# Varying an antibody Fv against ModE

The target is the DNA-binding transcriptional regulator ModE, from Bacillota: MKSYLPKRFDFRVRVFMEEPDFGKGVAQLLSLTREKGSLSAAYKSMGMAASKAWKILNRAEADLGVKLVERKSGGKQGGGSHLTPEGEDILNRYENFQKEVAEAVKRSFIKNFGNSGES

The starting Fv, with its heavy (H:) and light (L:) chains each numbered sequentially, is: VH: EVQLVQSGAEVKKPGASVKVSCKASGYTIDFDYHHWVRQAPGQGLEWIGLIRLFYGVTTYRRKFQGRVTMTADTSTSTVYMELSSLRSEDTAVYYCARSDFGPNLGRRFDYWGQGTLVTVSS VL: DVQVTQSPSSLSASVGDRVTITCRSSQSLLYSNGKNRLSWYLHKPGKAPQLLIYEASSRASGVPDRFSGSGSGTDFTLTISSLQPEDFATYYCQQGYFTPRTFGQGTKVEIK

This is the structural model for those sequences.
């Protein structure tokens, strides 16, 4: 066995029209907004300032030409936020793409770096 | 084939902690939601919380906040739930369950572990 | 927390009977994409729960045709068209829209 062979890998994926403004950070913000029912709760749980959260969201929306998040009835404190149909669609596509890429990368890693897989 | 295999039954005293493991096979655990659900004797099913590794996120039901910790180890494809400050009311069968993150939100539990009986008695 | 309430709590039936179980949610489970976040499970003593129905009306893989789900918003129904010996179990509905996820109290289907 060769002790210098890597045991792990990492990679990044972004999707975009013109500017690479939709990546894991925006996807995380959307996923947490969906789970928590509030954009504010989502970015707070990420330790992200409100201004940064709105900046990355607005940039991704501008690049894609669609709204990703909208406010629920009941206002900020009583209603919260949810994803638009477009936000749901893009998030689902991004996550599936990431999963498929990760699986392909894992197969390639095992093929090129040998039989050190733990699974 | 997708499988979730849990650690064996545990007997604990009040005030102790328990850590239940759930080893996954047949899929990569990074993207799916992993939930923990329990059933006390004579009671229905109760959701405890979830972990999602892709984003490094946990969400716990409020009654367990501060007593439960969910973790995972991707190298062994294992998720864990630790419950501390055990009480007799925590006697239950504990299940891990997987939710696919698919197009319409993985909020259904499509695969379950076999369950782990945790008994808390003095 | 959003409550889901099942009716009846228990029932006795014979093989071949049609069985209907209802589930009512304290809040609408209809999501903005037109799908309901309501699932049904079968649970036998000593076994893990088994997903039967998701999104109110979609049958999970490998689940027989005799199981069907219907309803939308706050009112949902699980129907077993012709009860089989293996169907005697406890059935749970579960809402997946809100955090925390919540289950109904269960409906025990017993052999007559």
């Amino acid at each position: 066995m060769k002790s210098y062979l890597p045991k792990r890998f990492d990679f990044r994926v972004r999707v975009f029209m013109e500017e690479p403004d939709f990546g894991k950070g925006v996807a995380q913000l959307l996923s947490l907004t969906r789970e928590k029912g509030s954009l504010s709760a989502a970015y707070k749980s990420m330790g992200m300032a409100a201004s940064k959260a709105w900046k990355i969201l607005n940039r991704a929306e501008a690049d894609l030409g669609v709204k990703l998040v909208e406010r629920k009835s009941g206002g900020k404190q009583g209603g919260g936020s949810h994803l638009t149909p477009e936000g749901e669609d893009i998030l689902n596509r991004y996550e599936n793409f990431q999963k498929e890429v990760a699986e392909a990368v894992k197969r390639s890693f095992i093929k090129n770096f040998g039989n050190s897989g733990e699974s | 084939e997708v499988q979730l295999v849990q650690s064996g039954a545990e007997v604990k005293k009040p005030g102790a902690s328990v850590k239940v493991s759930c080893k996954a096979s047949g899929y990569t655990i990074d993207f799916d939601y992993h939930h923990w659900v329990r059933q006390a004797p004579g009671q229905g099913l109760e959701w405890i919380g979830l972990i999602r590794l892709f984003y490094g996120v946990t969400t716990y039901r409020r009654k367990f906040q501060g007593r439960v910790t969910m973790t995972a180890d991707t190298s062994t494809s294992t998720v864990y739930m630790e419950l501390s400050s055990l009480r007799s009311e925590d006697t239950a069968v504990y299940y891990c369950a997987r939710s696919d993150f698919g197009p319409n939100l993985g909020r259904r539990f499509d695969y379950w572990g076999q369950g782990t009986l945790v008994t808390v008695s003095s | 927390d959003v409550q889901v309430t099942q009716s009846p709590s228990s029932l006795s039936a014979s093989v071949g009977d049609r069985v209907t179980i209802t589930c009512r949610s304290s809040q609408s489970l209809l999501y903005s994409n037109g799908k309901n976040r309501l699932s049904w499970y079968l649970h036998k003593p000593g076994k893990a729960p088994q997903l039967l129905i998701y999104e109110a009306s979609s049958r999970a893989s490998g689940v027989p045709d005799r199981f069907s789900g219907s309803g939308s918003g706050t009112d949902f129904t699980l129907t077993i068209s012709s009860l089989q010996p293996e169907d005697f179990a406890t059935y749970y509905c579960q809402q997946g829209y809100f955090t925390p996820r919540t289950f109904g109290q269960g409906t025990k289907v017993e052999i007559k």

All structures and outcomes here are computed predictions, and none has been tested by experiment.

## Trial 1: H:Tyr33 to Arg

Does arginine suit this spot in CDR-H1?

Result: The mutation comes out behind in the prediction, so the starting design remains the incumbent, the best so far. H:Tyr33 only grazes the target's Ser31 and Arg34, and the variant has no reliable pose. Repulsion from Arg34 is one possible cause.

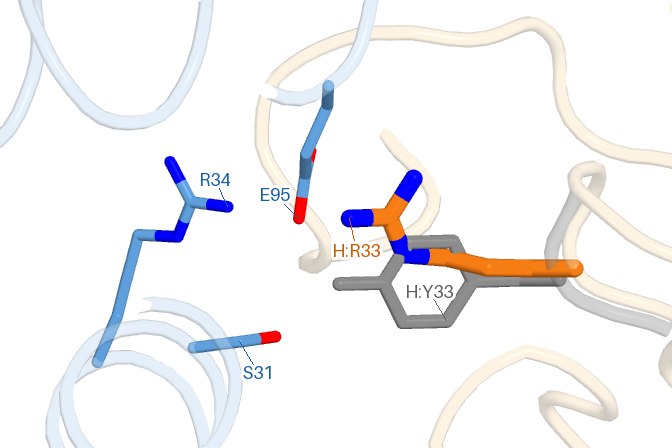
H:Tyr33 (gray) to Arg (orange), with target Ser31, Arg34 and Glu95 in blue. These views use one predicted model apiece and draw its polar contacts as dashes; some don't hold up in repeat predictions, and the text doesn't count them.

## Trial 2: H:Tyr55 to Ile

Can isoleucine stand in for this CDR-H2 tyrosine?

Result: The swap is expected to hurt and is dropped. H:Tyr55 lies against ModE's Lys24, Ala27, Gln28 and Ser31, with a hydrogen bond to Glu95 and a backbone hydrogen bond to Gln28. Isoleucine has neither ring nor hydroxyl, and the variant's placement is uncertain.

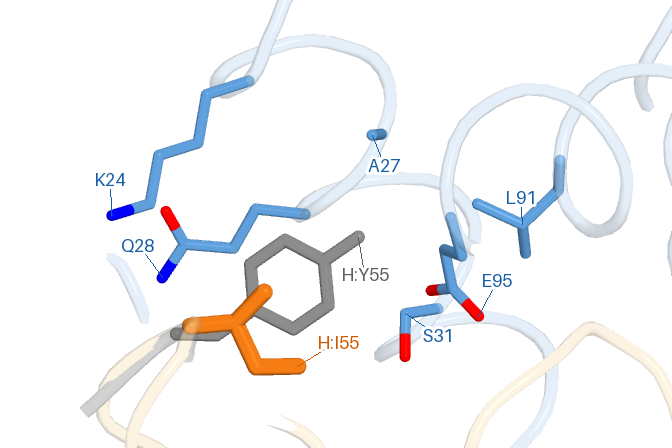
H:Tyr55 to Ile, laid onto the earlier pose, with target Lys24, Gln28 and Glu95.

## Trial 3: H:Leu105 to Ser

What does a small polar residue do here in CDR-H3?

Result: Serine is predicted to improve binding greatly, and the variant becomes the incumbent. Both residues rest against the target's Arg34, so the contacts alone do not explain the gain. A hydroxyl may be a better neighbor for that charged side chain than leucine's hydrocarbon.

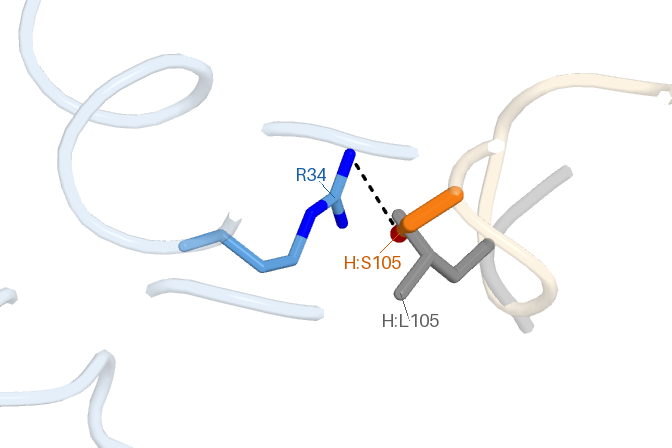
H:Leu105 to Ser beside target Arg34.

## Trial 4: H:Phe54 to Ser

Does serine also suit CDR-H2?

Result: This variant falls far behind in the prediction and is set aside. H:Phe54 presses against target Lys24 and Gln98 and makes a backbone hydrogen bond to Lys24. With serine, no dependable pose emerges, suggesting that the ring's packing matters.

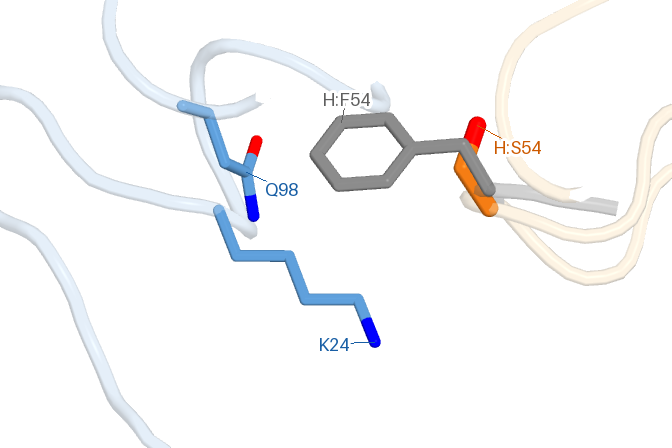
H:Phe54 to Ser, with target Lys24 and Gln98.

## Trial 5: L:Phe98 to Ile

What happens when a CDR-L3 ring gives way to a branched side chain?

Result: The mutation is expected to help and joins the incumbent. Phenylalanine has no consistent contact with ModE, whereas isoleucine meets its Glu35 and Lys36.

Elsewhere, H:Tyr33 gains a hydrogen bond to target Ser31, L:Ser32 gains one to the backbone of Leu83, and L:Tyr31 settles against His82. In exchange, the H:Tyr55 backbone bond to Gln28 disappears, as do the L:Thr99 hydrogen bond and L:Arg101 salt bridge to Glu35. The benefit may come from this wider resettling.

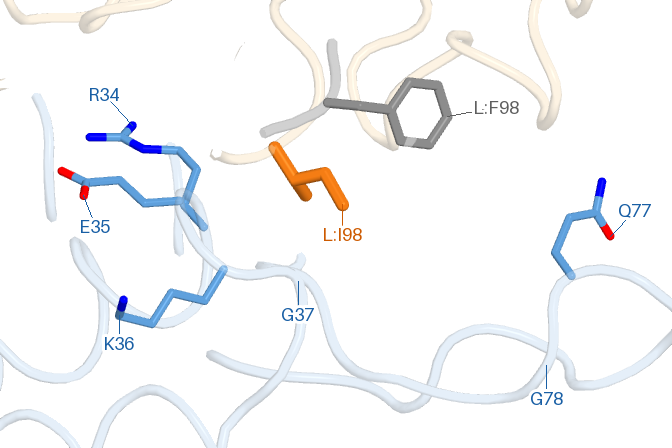
L:Phe98 to Ile, with target Arg34, Glu35, Lys36 and Gly37.

## Trial 6: H:Tyr55 to Val

Is compact valine enough at this CDR-H2 position?

Result: By the model, the variant is far less likely to bind, and the incumbent stays. Valine probably cannot span the target surface that tyrosine covers, from Lys24 across to Glu95, and its side chain cannot hydrogen-bond. Its own contacts are unresolved.

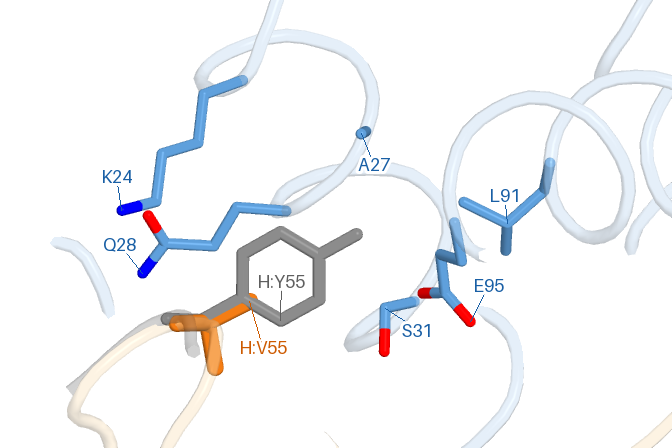
H:Tyr55 to Val, laid onto the earlier pose, with target Lys24, Ser31 and Glu95.

## Trial 7: H:Phe54 to Asn

Can an amide take over from this CDR-H2 ring?

Result: Asparagine is predicted to impair binding severely and is not kept. As with serine, the complex cannot be placed with confidence. The target's Lys24 and Gln98 have polar tips, but their hydrocarbon stems may favor a broad nonpolar partner.

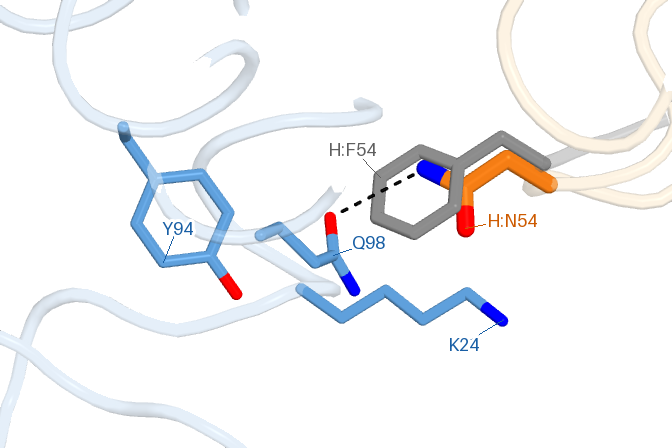
H:Phe54 to Asn, with target Lys24, Tyr94 and Gln98.

## Trial 8: L:Tyr31 to Trp

How does a larger ring fare in CDR-L1?

Result: The prediction is about level, so tyrosine stays. It touches target His82 and Glu88 and hydrogen-bonds to the Leu83 backbone. Tryptophan instead lies against Arg34 and Glu88, hydrogen-bonding to the latter, while L:Ser32 loses its bond to Leu83. Gains and losses seem to cancel.

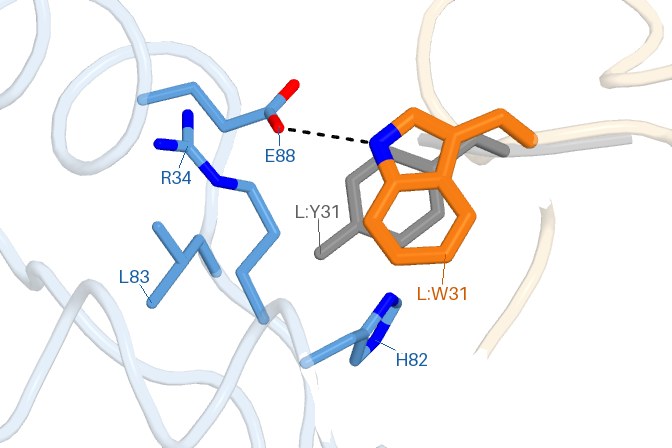
L:Tyr31 to Trp, with target Arg34, His82, Leu83 and Glu88.

## Trial 9: H:Phe31 to Asp

Does CDR-H1 benefit from a negative charge near a target lysine?

Result: Aspartate is expected to hurt badly and is discarded. H:Phe31 covers ModE's Gln98, Lys99 and Ala102. Aspartate could in principle pair with Lys99, but the variant finds no convincing pose, so packing appears to count for more here.

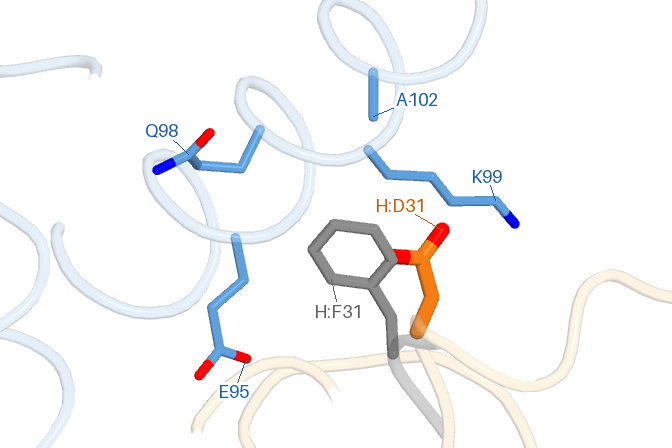
H:Phe31 to Asp, laid onto the earlier pose, with target Gln98, Lys99 and Ala102.

## Trial 10: H:Tyr55 to Leu

Does leucine's shape fit this CDR-H2 site?

Result: It comes out far behind the incumbent in the prediction, with no trustworthy pose. Leucine is hydrophobic, but that apparently does not replace tyrosine's flat face against the target helix or its hydrogen bond to Glu95.

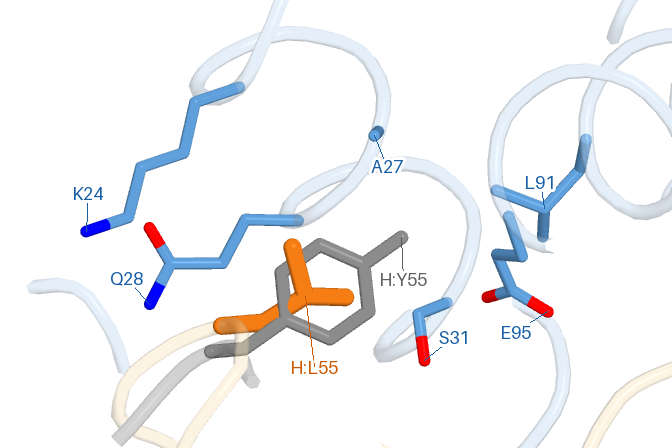
H:Tyr55 to Leu, with target Ala27, Gln28, Ser31 and Glu95.

## Trial 11: H:Tyr55 to Gly

What if the side chain is removed altogether?

Result: Predicted binding is much poorer, and tyrosine remains. Glycine gives up the side chain's packing and its bond to target Glu95, and it may loosen the loop too. The model cannot settle on a pose.

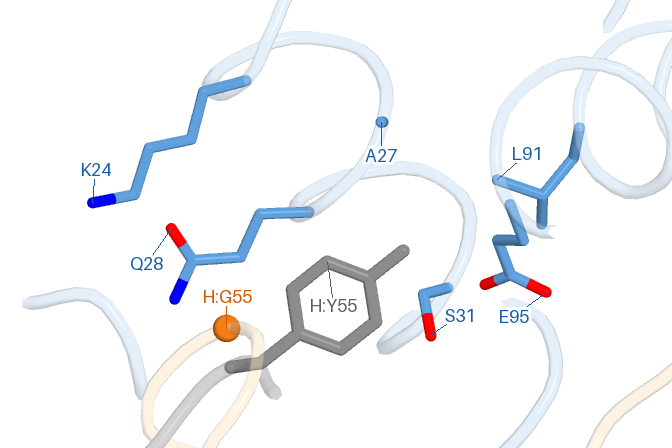
H:Tyr55 to Gly, with target Lys24, Ala27, Gln28 and Glu95.

## Trial 12: H:Phe101 to Lys

Can lysine serve at this CDR-H3 position?

Result: The model makes this variant much less likely to bind, leaving the incumbent in place. H:Phe101 leans on target Glu95, Asn96 and Lys99, while lysine holds no lasting contact. Lost packing, perhaps with repulsion from Lys99, may outweigh any attraction to Glu95.

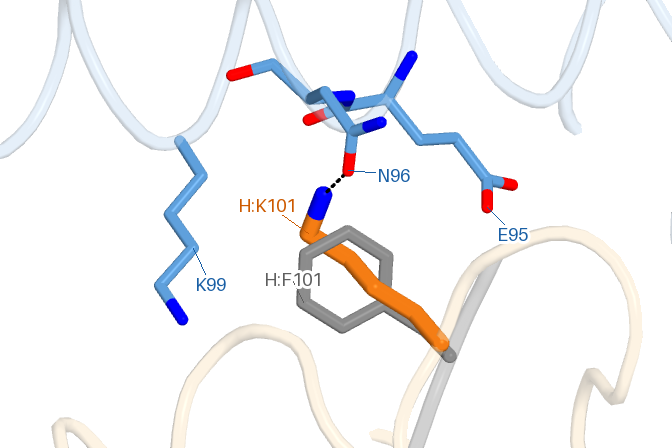
H:Phe101 to Lys, with target Glu95, Asn96 and Lys99.

## Trial 13: H:Arg52 to Lys

Are two positive residues interchangeable in CDR-H2?

Result: Lysine is predicted to impair binding sharply, so arginine is retained. Though close to the target's like-charged Arg34, H:Arg52 hydrogen-bonds to Ser31 and forms a salt bridge with Glu95. The lysine variant's pose is uncertain. Arginine's forked tip may reach both partners in a way that a single amine cannot.

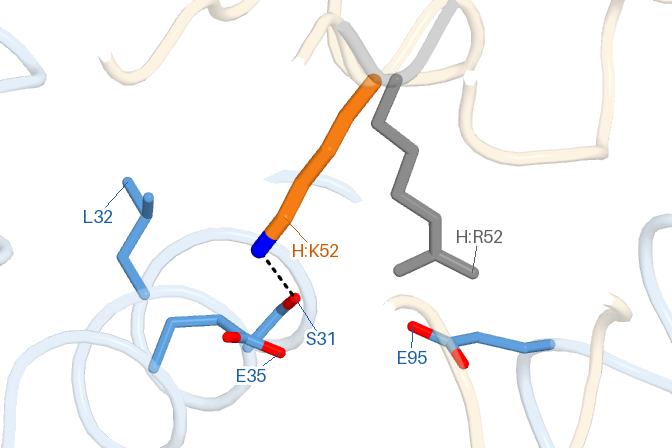
H:Arg52 to Lys, with target Ser31, Leu32, Glu35 and Glu95.

## Trial 14: L:Arg37 to Tyr

What comes of trading a CDR-L1 charge for a ring?

Result: The variant comes out far ahead in the prediction and becomes the incumbent. Arginine only brushes target Glu88, and tyrosine has no persistent contact with ModE. However, L:Ser32 gains a backbone hydrogen bond to target His82, L:Asn33 hydrogen-bonds to Glu88, and L:Tyr97 meets Lys72. The effect is probably indirect, through the seating of the light-chain loops.

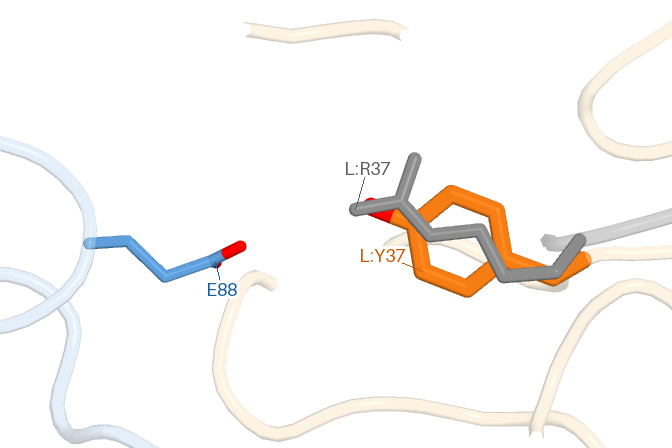
L:Arg37 to Tyr, with target Glu88.

## Trial 15: H:Phe31 to Trp

Does a bigger aromatic make a difference in CDR-H1?

Result: Predicted binding is essentially unchanged, and phenylalanine is kept. Tryptophan adds target Ala102 to the incumbent's contacts with Gln98 and Lys99, but L:Ser32 loses its backbone bond to His82. Either ring appears acceptable.

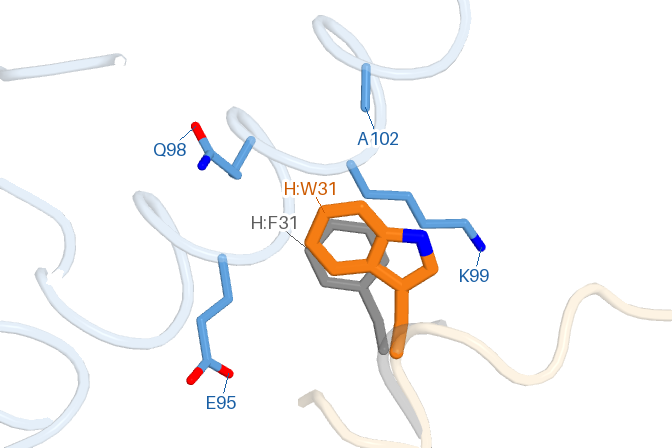
H:Phe31 to Trp, with target Gln98, Lys99 and Ala102.

## Trial 16: H:Pro103 to Asn

Does CDR-H3 depend on this proline?

Result: The mutation is expected neither to help nor to hurt, and the incumbent stands. Both residues only skim the target's Asn92, and proline's rigidity seems dispensable.

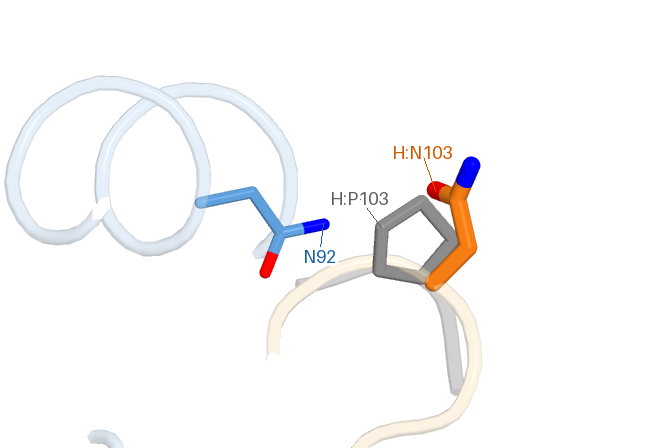
H:Pro103 to Asn, with target Asn92.

## The final design: H:Leu105 to Ser, L:Phe98 to Ile and L:Arg37 to Tyr

The best design carries these three mutations and comes out far ahead of the start, with a confidently predicted interface.

Its sequence is: VH: EVQLVQSGAEVKKPGASVKVSCKASGYTIDFDYHHWVRQAPGQGLEWIGLIRLFYGVTTYRRKFQGRVTMTADTSTSTVYMELSSLRSEDTAVYYCARSDFGPNSGRRFDYWGQGTLVTVSS VL: DVQVTQSPSSLSASVGDRVTITCRSSQSLLYSNGKNYLSWYLHKPGKAPQLLIYEASSRASGVPDRFSGSGSGTDFTLTISSLQPEDFATYYCQQGYITPRTFGQGTKVEIK

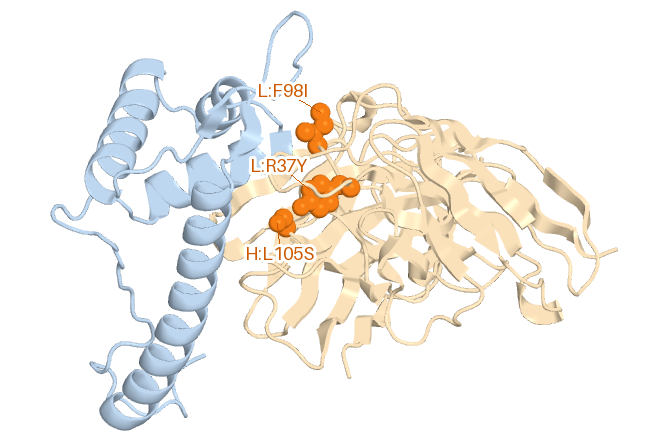
The final complex, with ModE pale blue, the Fv pale orange and the mutated side chains as orange spheres.

## What ModE wants from a binder

The predictions favor heavy-chain aromatics against ModE's helices: H:Phe31 or tryptophan on Gln98 and Lys99, H:Phe54 on Lys24 and Gln98, and H:Phe101 on Glu95, Asn96 and Lys99. They also favor H:Tyr55 and H:Arg52, each of which links the target's Ser31 and Glu95.

Around that core, the model prefers small, polar H:Ser105 beside target Arg34, branched L:Ile98 against Lys36, and neutral L:Tyr37, which accompanies new light-chain contacts with Lys72, His82 and Glu88.

The predictions argue against replacing the core rings with small, aliphatic or charged residues, exchanging H:Arg52 for lysine, or putting arginine in place of H:Tyr33. Although this surface is rich in charged residues, a nearby opposite charge appears to be a poor reason to give up a well-packed ring.